# A two-helix minibinder on the sheet of a cupin domain

The target was a cupin type-2 domain-containing protein from Actinomycetes: MPTAHADNSSDPTAGVSRTELQRSPSPTPGFEIIQTRFEIPVGKESGRHSHPGPEVGYIVQGDVDMVFDDRPVQHLHSGDPFLIPPGVIHNARNVGTIRTLMLSTYVVPVDQPLVTMY

The starting binder was a 64-residue miniprotein: QFASREEMRRFLTMFRQAVASNLARVKQKLEEAGGDDPELLEIRAATEKLQRHVDSIAREEGFI

Backbone model:
């Protein structure tokens, strides 16, 4: 008999992961630099979230729609850079056929969480 | 969008300084690891690309 399993396909963020690669003090007092590798399975998304400082990243592989609450979607492909201003709610959606891999750098206050989910 | 050009200038300036500092640290870590750590090489390449991107934005806006 085929094995029936709990299918996380109904969870839009299943299998998404953020791996911290570096964390170091920023030259700006009270801020730190965090660099992450972010991975999104096919058909999944980061979920709507924001950061308390700017994010600059690029798509290492895959195709991503960066979806915002209040501005047009950015259609991003491998090699494309992106910038997310502080506090801007965004959702990275894998719209391609392979796992998305993104490298992101954040400059954020040391006393606040990196991610706020909505 | 940033709330103002002054806010944009401030965050881009802060970000450019942070990226330059981070890149220097990645280069130092690479030297300590013998120059051939694949993950550090990937991080260096990505950080250099981010630096070029942020610098391009700042130049386009007239901040540098």
């Amino acid at each position: 008999m085929p094995t029936a399993h709990a299918d996380n396909s109904s969870d839009p963020t299943a299998g998404v992961s953020r791996t911290e690669l570096q964390r170091s003090p920023s030259p700006t007092p009270g801020f730190e630099i965090i660099q992450t590798r972010f991975e999104i399975p096919v058909g999944k998304e980061s979920g709507r979230h924001s950061h308390p400082g700017p994010e600059v990243g690029y798509i290492v592989q895959g195709d991503v729609d960066m979806v915002f609450d209040d501005r047009p979607v950015q259609h991003l492909h491998s090699g494309d850079p992106f910038l997310i201003p502080p506090g801007v709610i965004h959702n990275a959606r894998n719209v391609g056929t392979i796992r998305t891999l993104m490298l992101s750098t954040y400059v954020v206050p040391v006393d606040q969480p990196l991610v706020t989910m909505y | 969008q940033f709330a103002s050009r002054e806010e944009m200038r401030r965050f881009l300036t802060m970000f450019r300084q942070a990226v330059a500092s981070n890149l220097a640290r990645v280069k130092q870590k690479l030297e300590e690891a013998g120059g051939d750590d694949p993950e550090l090489l990937e991080i260096r390449a990505a950080t250099e690309k981010l630096q070029r991107h942020v610098d391009s934005i700042a130049r386009e806006e007239g901040f540098i």

The site was a face of β-strands bordered by loops. Target Ile33, Val56, Tyr58, Leu103 and Val107 made it largely hydrophobic, with polar groups from Gln22, Gln35 and Thr105 and prolines around the rim. The binder's N-terminal loop lay against target Pro85 and Pro86, helix 1 ran from target Pro54 past Ile33 to Ser24, and helix 2 returned from target Arg37 across Tyr58 to Pro81.

All structures and effects on binding described here were computed predictions, and none was measured. Each candidate carried substitutions in the binder and was compared with the parent sequence, the best design up to that point.

## The two helices against the sheet

Phe2 to Leu with Arg25 to His gave a poorer predicted binder. In the parent sequence, Phe2 rested on target Pro85 and Pro86, while Arg25, far along helix 1, hydrogen-bonded to target Ser24. Aromatic rings stack well on proline, and histidine lacks arginine's reach, so either substitution could have contributed. The candidate could not be placed reliably, leaving its contacts unknown.

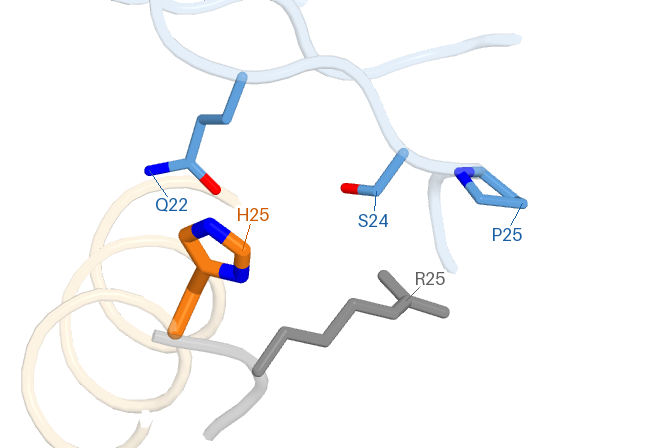
Binder Arg25 to His near target Gln22, Ser24 and Pro25, with the old side chain in gray, the new one in orange and target residues in blue. The close-ups each come from a single predicted structure, whose polar contacts are dashed; the text follows the consensus of the predictions, so the two can differ.

With Ala18 to Phe and Ser21 to Gln, predicted affinity fell sharply. Ala18 had pointed from helix 1 onto target Ile33, whereas Ser21 had no lasting partner. No dependable binding mode emerged. A phenyl ring may have been too large for the space a methyl group had filled, although the glutamine's share could not be separated.

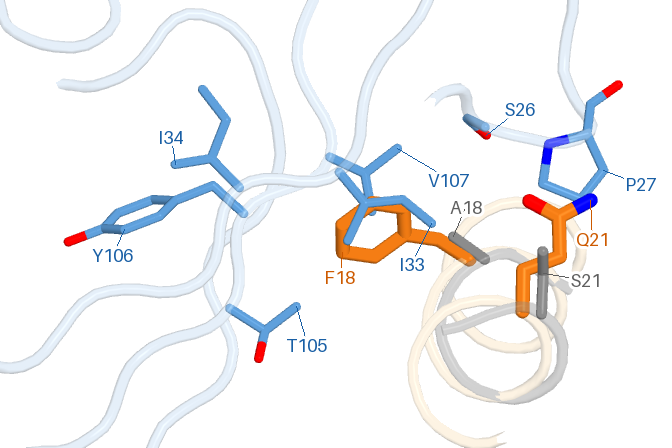
Binder Ala18 to Phe and Ser21 to Gln, overlaid on the parent's pose near target Pro27, Ile33, Thr105 and Val107.

The candidate combining Thr47 to Asn and Lys49 to Leu was predicted to bind more weakly. On helix 2, Thr47 had hydrogen-bonded to target Gln35, and Lys49 had lain against target Tyr58. Asparagine holds its polar atoms differently from threonine and might have missed that bond, but the modelled complex was too uncertain to tell.

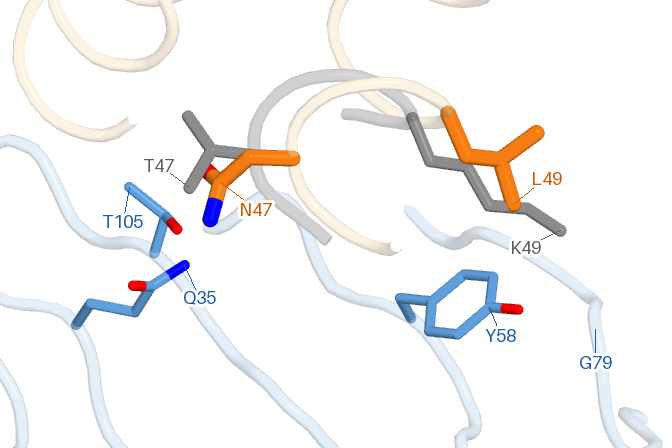
Binder Thr47 to Asn and Lys49 to Leu, with target Gln35, Tyr58, Gly79 and Thr105.

Met14 to Ala together with Ser21 to Trp brought a predicted loss. The flexible Met14 side chain had spread over target Thr28, Phe31 and Val107, a patch alanine would be too short to cover. Tryptophan also added considerable bulk two turns along the helix. Without a trustworthy pose, both explanations stayed open.

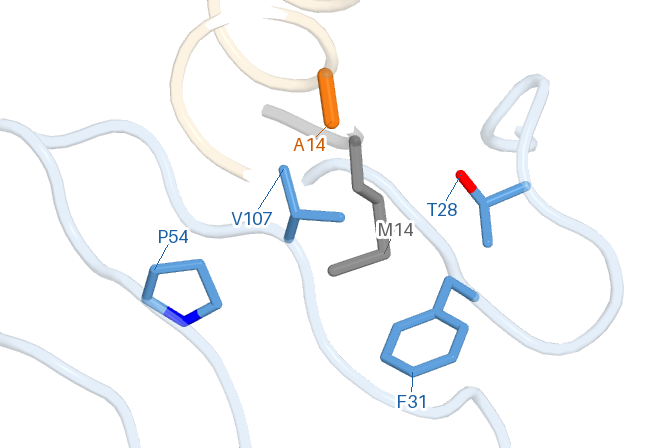
Binder Met14 to Ala beside target Thr28, Phe31, Pro54 and Val107.

Phe15 to Lys and Glu39 to Arg made a far poorer predicted binder. Phe15 had sat among target Pro54, Glu55, Val56, Thr105 and Val107, and Glu39 had formed a salt bridge with target Arg37. The candidate found no convincing position. Keeping the old one would presumably have buried a charge in a mostly nonpolar patch and set arginine against arginine.

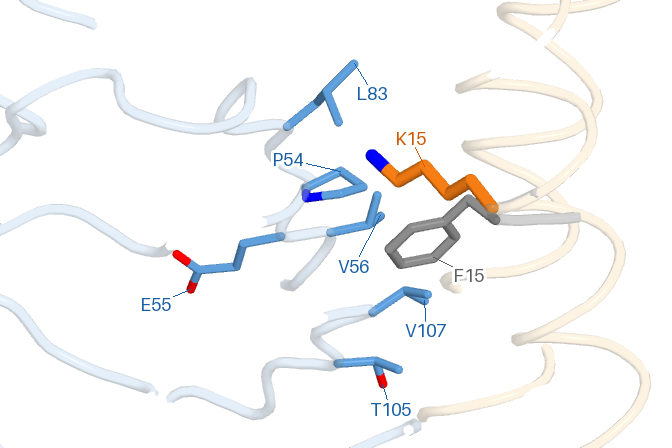
Binder Phe15 to Lys, overlaid on the parent's pose among target Pro54, Glu55, Val56, Thr105 and Val107.

## The N-terminal loop and helix 1

Gln1 to Met with Ala18 to Leu produced a large predicted loss. Gln1 had only grazed target Arg71 and Pro85, so crowding where Ala18 met target Ile33 seemed the likelier cause, as with phenylalanine there. That remained an inference, since the substitutions came together and the candidate's placement was unresolved.

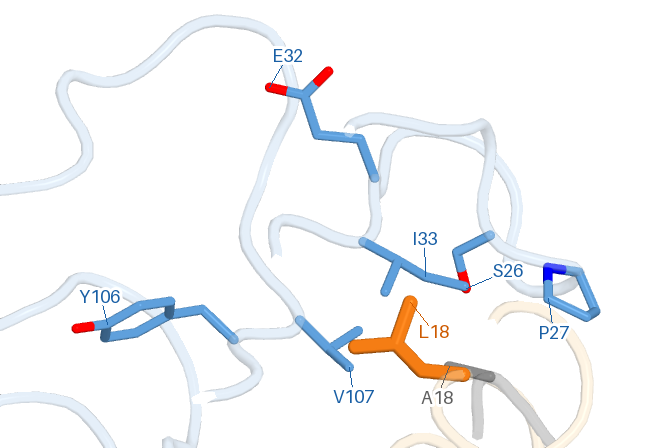
Binder Ala18 to Leu, superposed on the parent's pose near target Pro27, Ile33 and Val107.

When Phe2 to Ile was paired with Thr47 to Ile, predicted affinity dropped steeply. The first removed the ring lying on target Pro85 and Pro86. The second kept threonine's branched shape but offered no hydroxyl to target Gln35, possibly leaving that amide unsatisfied. The new contacts could not be read with confidence.

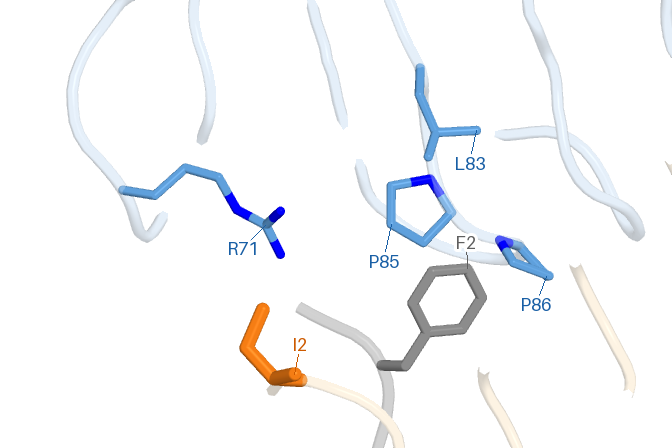
Binder Phe2 to Ile, superposed on the parent's pose beside target Arg71, Leu83, Pro85 and Pro86.

Ser21 to Ile, on its own, was predicted to bind much more tightly. Where serine had made no persistent contact, isoleucine nestled against target Pro27 and Ile33, probably fastening helix 1 to a nonpolar patch between loop and strand. Elsewhere, Gln1 gained a backbone hydrogen bond to target Arg71, Val19 met target Thr105 and Asn22 met target Gln35, while Met14 left target Phe31 and Ala46 left target Leu103. This candidate became the parent sequence.

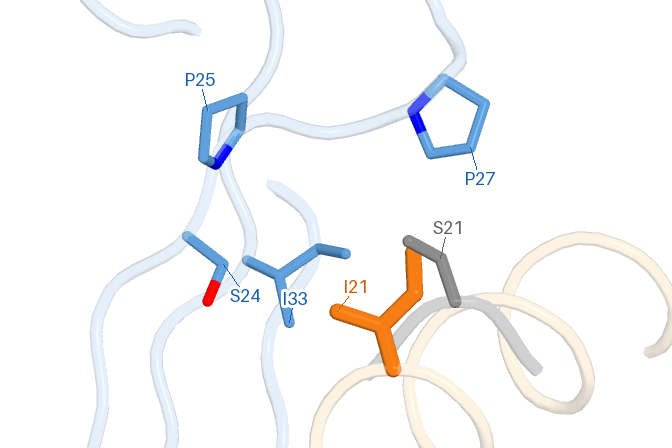
Binder Ser21 to Ile with target Ser24, Pro25, Pro27 and Ile33.

Phe11 to Ser with Lys49 to Gly gave a much poorer predicted binder. Phe11 had spanned target Pro54 and Pro86, but serine reached only Pro54, and Gly49 kept little of lysine's contact with target Tyr58. Glu7 moved onto target Pro86, Met14 regained target Phe31 and Arg25 bonded to target Ser24. Thinner packing on both helices may have mattered in this background, but the contacts did not account for the size of the loss.

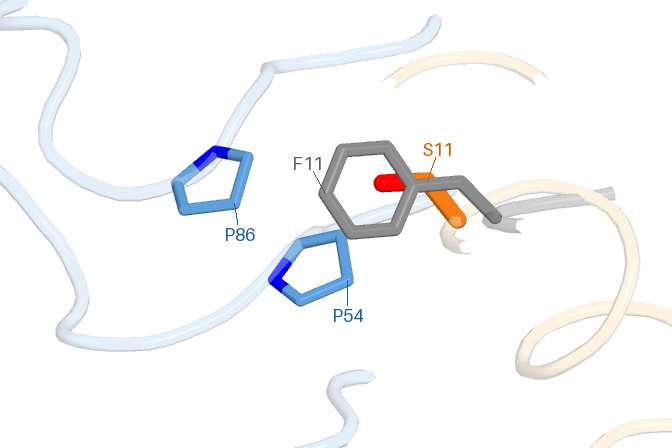
Binder Phe11 to Ser beside target Pro54 and Pro86.

Combining Phe11 to Ser with Val26 to Thr raised predicted affinity. Ser11 again touched only target Pro54, while Thr26 hydrogen-bonded to target Gln22, which valine had merely brushed. Adding a hydroxyl without changing size plausibly suited this polar edge, although neither substitution was tested alone. Binder Phe2 and Glu7 picked up target Pro86, and Met14 picked up target Thr28. Binder Val19, Leu50 and His53 lost target Thr105, Val56 and Tyr58, respectively. Both substitutions were carried forward.

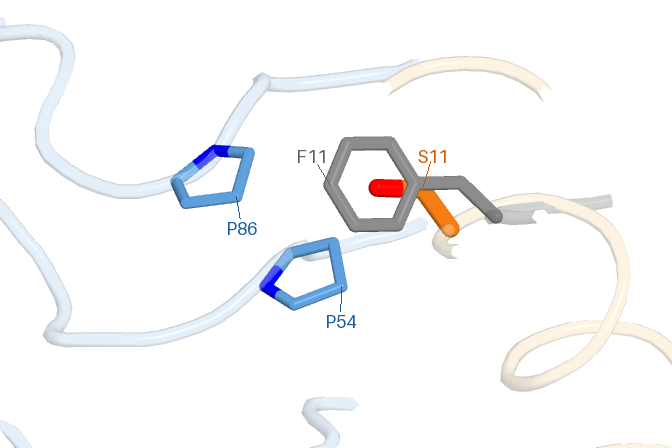
Binder Phe11 to Ser, with target Pro54 and Pro86 alongside.

Glu31 to Arg left predicted affinity essentially unchanged. Neither side chain engaged the target consistently from this part of helix 1, which probably explained why even a charge reversal made little difference. The parent sequence kept Glu31.

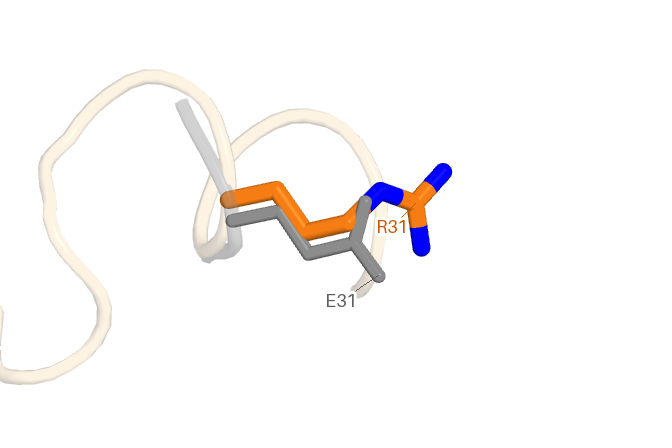
Binder Glu31 to Arg, with no target residue near enough to draw.

A candidate with Gln1 to Trp and Glu7 to Leu was predicted to bind more weakly. Trp1 retained the backbone hydrogen bond to target Arg71, added one to the main chain of target Leu83, and lay against target Phe68, Arg71, Gln74 and Pro85. Leu7 touched target Pro86 as glutamate had. However, Phe2 came away from target Leu83 and Pro86, suggesting that the indole's new contacts came at the expense of a more useful neighbour.

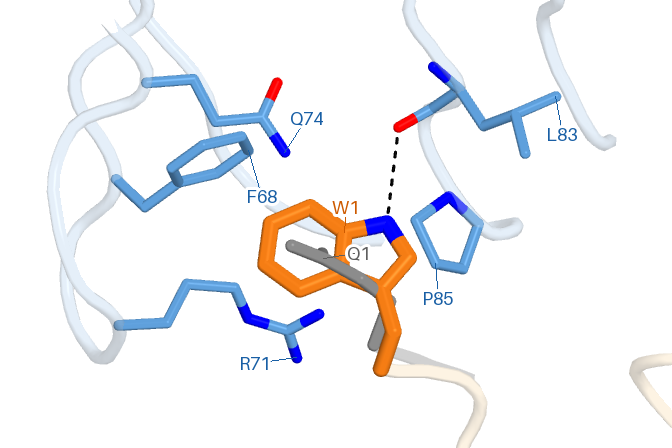
Binder Gln1 to Trp among target Phe68, Arg71, Gln74, Leu83 and Pro85.

## The middle of helix 1 and the face of helix 2

Asn22 to Arg with His53 to Val caused a large predicted loss. Asn22 had hydrogen-bonded to target Gln22 and Thr105. Arginine gave up those bonds, lying along target Gln22, Ile33 and Gln35 and bonding to target Ser24 instead. Val53 kept histidine's contact with target Pro81. The bonds from Lys29 to the target Leu21 backbone and from Thr47 to target Gln35 also disappeared, as did Phe2's contact with target Leu83. A compact amide probably fitted this polar network better than a long cation, though valine, a poor helix former, may have contributed.

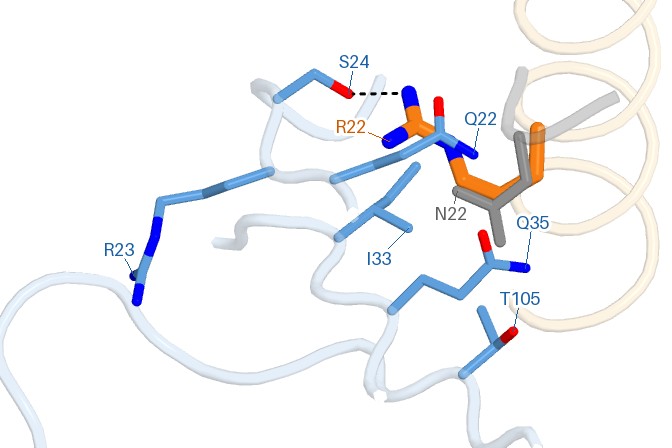
Binder Asn22 to Arg near target Gln22, Ser24, Ile33, Gln35 and Thr105.

Ala18 to Gly with Glu42 to Arg made no appreciable difference to predicted binding, and neither was kept. Gly18 only skimmed target Ile33 and Thr105, while Arg42 leaned on target Val60 just as glutamate had, presumably through its aliphatic stem. Set beside the phenylalanine and leucine candidates, this suggested that binder position 18 tolerated shrinking much better than growing.

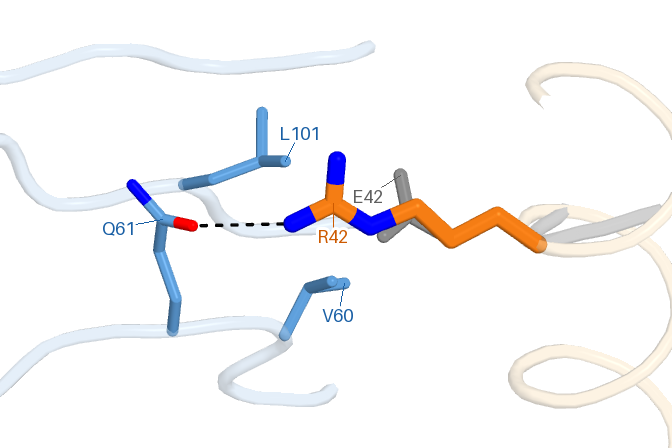
Binder Glu42 to Arg beside target Val60, Gln61 and Leu101.

Predicted affinity fell with Met14 to Glu alone. Methionine had covered target Thr28, Phe31, Pro54 and Val107, of which glutamate retained only Val107, and Asn22 lost a hydrogen bond to target Gln22. A carboxylate is costly to strip of water and was probably a poor match for this largely hydrophobic patch.

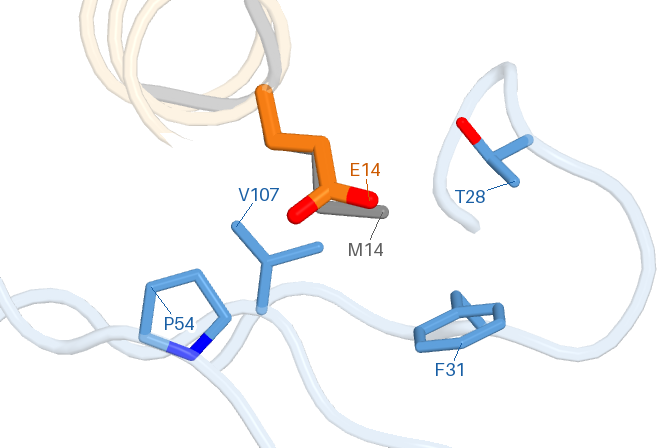
Binder Met14 to Glu with target Thr28, Phe31, Pro54 and Val107.

Phe15 to Leu with Lys49 to Gly yielded a better predicted binder, which became the parent sequence. Leu15 held on to target Pro54, Glu55 and Val56 but no longer reached target Leu83. Gly49 gave up lysine's hydrogen bond and most of its contact with target Tyr58. Meanwhile Gln1 settled against target Arg71, Val19 returned to target Thr105 and Asn22 bonded to target Gln35, so the smaller leucine may have let helix 1 seat better. Ser11 and Gly49 had earlier given a large predicted loss together, so their effect apparently depended on the surrounding sequence, which now included Leu15 and Thr26.

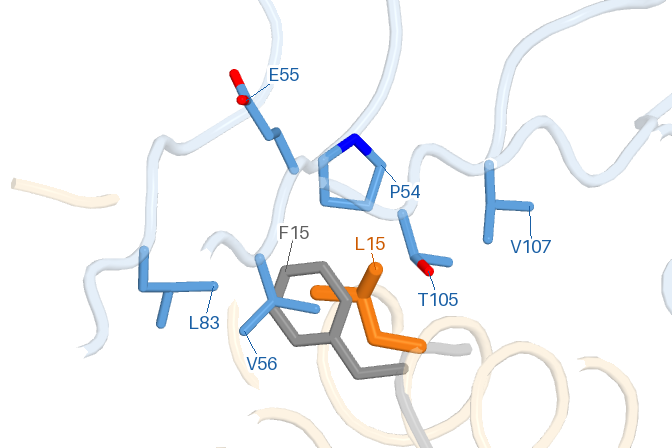
Binder Phe15 to Leu among target Pro54, Glu55, Val56, Leu83, Thr105 and Val107.

## The central strands and the rim

Phe2 to Trp with Ala46 to Val was predicted to bind about as tightly as the parent sequence, which stayed in place. Trp2 covered target Leu83, Pro85 and Pro86 as phenylalanine had, consistent with either aromatic ring suiting that surface. Val46 added target Val60 to alanine's contacts with target Tyr58 and Leu103. That may have been offset when binder Glu42, Leu50 and His53 lost target Val60, Leu103 and Phe82, respectively.

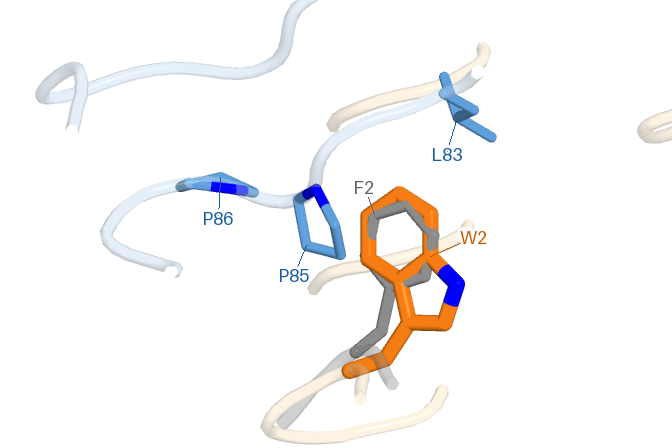
Binder Phe2 to Trp beside target Leu83, Pro85 and Pro86.

Predicted affinity held roughly level with Glu7 to Asp and Leu50 to Gln, and neither was adopted. The shorter Asp7 lost target Pro86. Leu50 had lain over target Val56, Gly57, Tyr58 and Leu103. Glutamine stayed against the first two and hydrogen-bonded to target Thr105 and the backbones of target Val56 and Leu103. Those partners may have made a polar group acceptable here, but Asn22 simultaneously lost bonds to target Gln22 and Gln35.

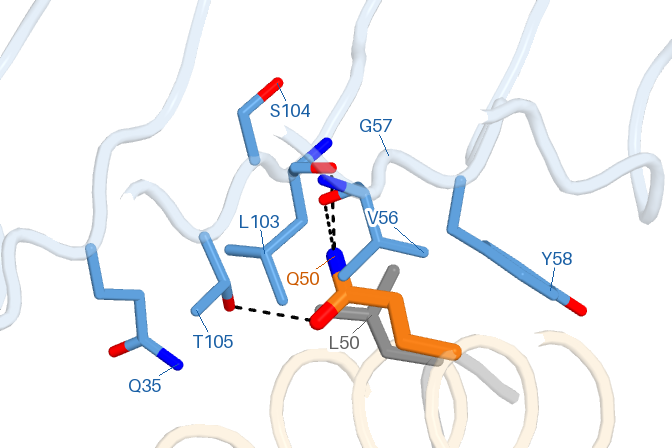
Binder Leu50 to Gln among target Gln35, Val56, Gly57, Tyr58, Leu103 and Thr105.

Arg25 to Gly brought neither a clear predicted gain nor a loss, and Arg25 was retained. Arginine had rested against target Gln22, which glycine scarcely reached, and Asn22 lost packing and a hydrogen bond to the same residue. In this background, those contacts appeared dispensable.

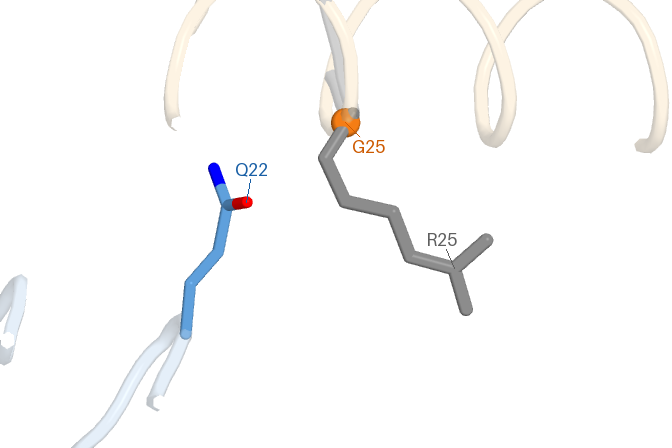
Binder Arg25 to Gly next to target Gln22.

## The whole interface

The best design overall combined Phe11 to Ser, Phe15 to Leu, Ser21 to Ile, Val26 to Thr and Lys49 to Gly. It had a confidently modelled interface and was predicted to bind far more tightly than the start.

Its sequence was: QFASREEMRRSLTMLRQAVAINLARTKQKLEEAGGDDPELLEIRAATEGLQRHVDSIAREEGFI

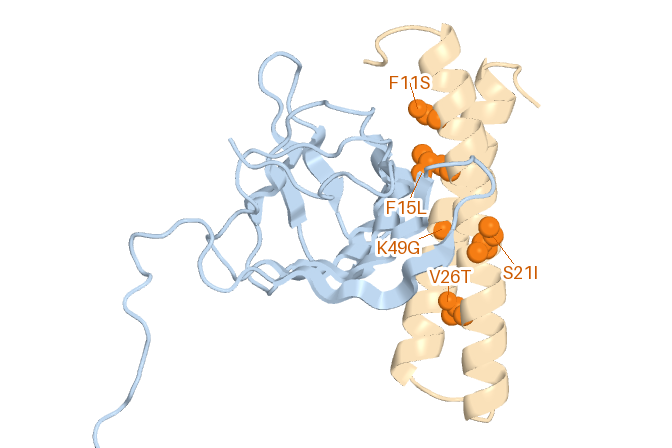
The whole final complex, with the target in pale blue, the binder in pale orange and the side chains that differ from the start as orange spheres.

The predictions favored a hydrophobic stripe of well-matched sizes along binder helix 1. The clearest evidence, from single substitutions, supported isoleucine at 21 against target Pro27 and Ile33, and methionine at 14 against target Phe31 and Val107. Paired substitutions pointed to leucine at 15 over target Pro54 and Val56, alanine or glycine at 18, and an aromatic ring at loop position 2 on target Pro85 and Pro86.

Beside that stripe, the favored design used compact polar residues, Asn22, Thr26 and Thr47, to meet target Gln22, Gln35 and Thr105, and kept Glu39 opposite target Arg37. Binder position 50 accepted either leucine or a hydrogen-bonded glutamine, and positions 25, 31 and 42 appeared permissive.

The predictions argued against glutamate at binder position 14. Less directly, because other substitutions accompanied them, they also disfavored bulk at 18, lysine at 15, arginine at 22 or 39, aliphatic residues at 2, replacing Thr47, and tryptophan at 1, whose extra contacts came with weaker predicted binding.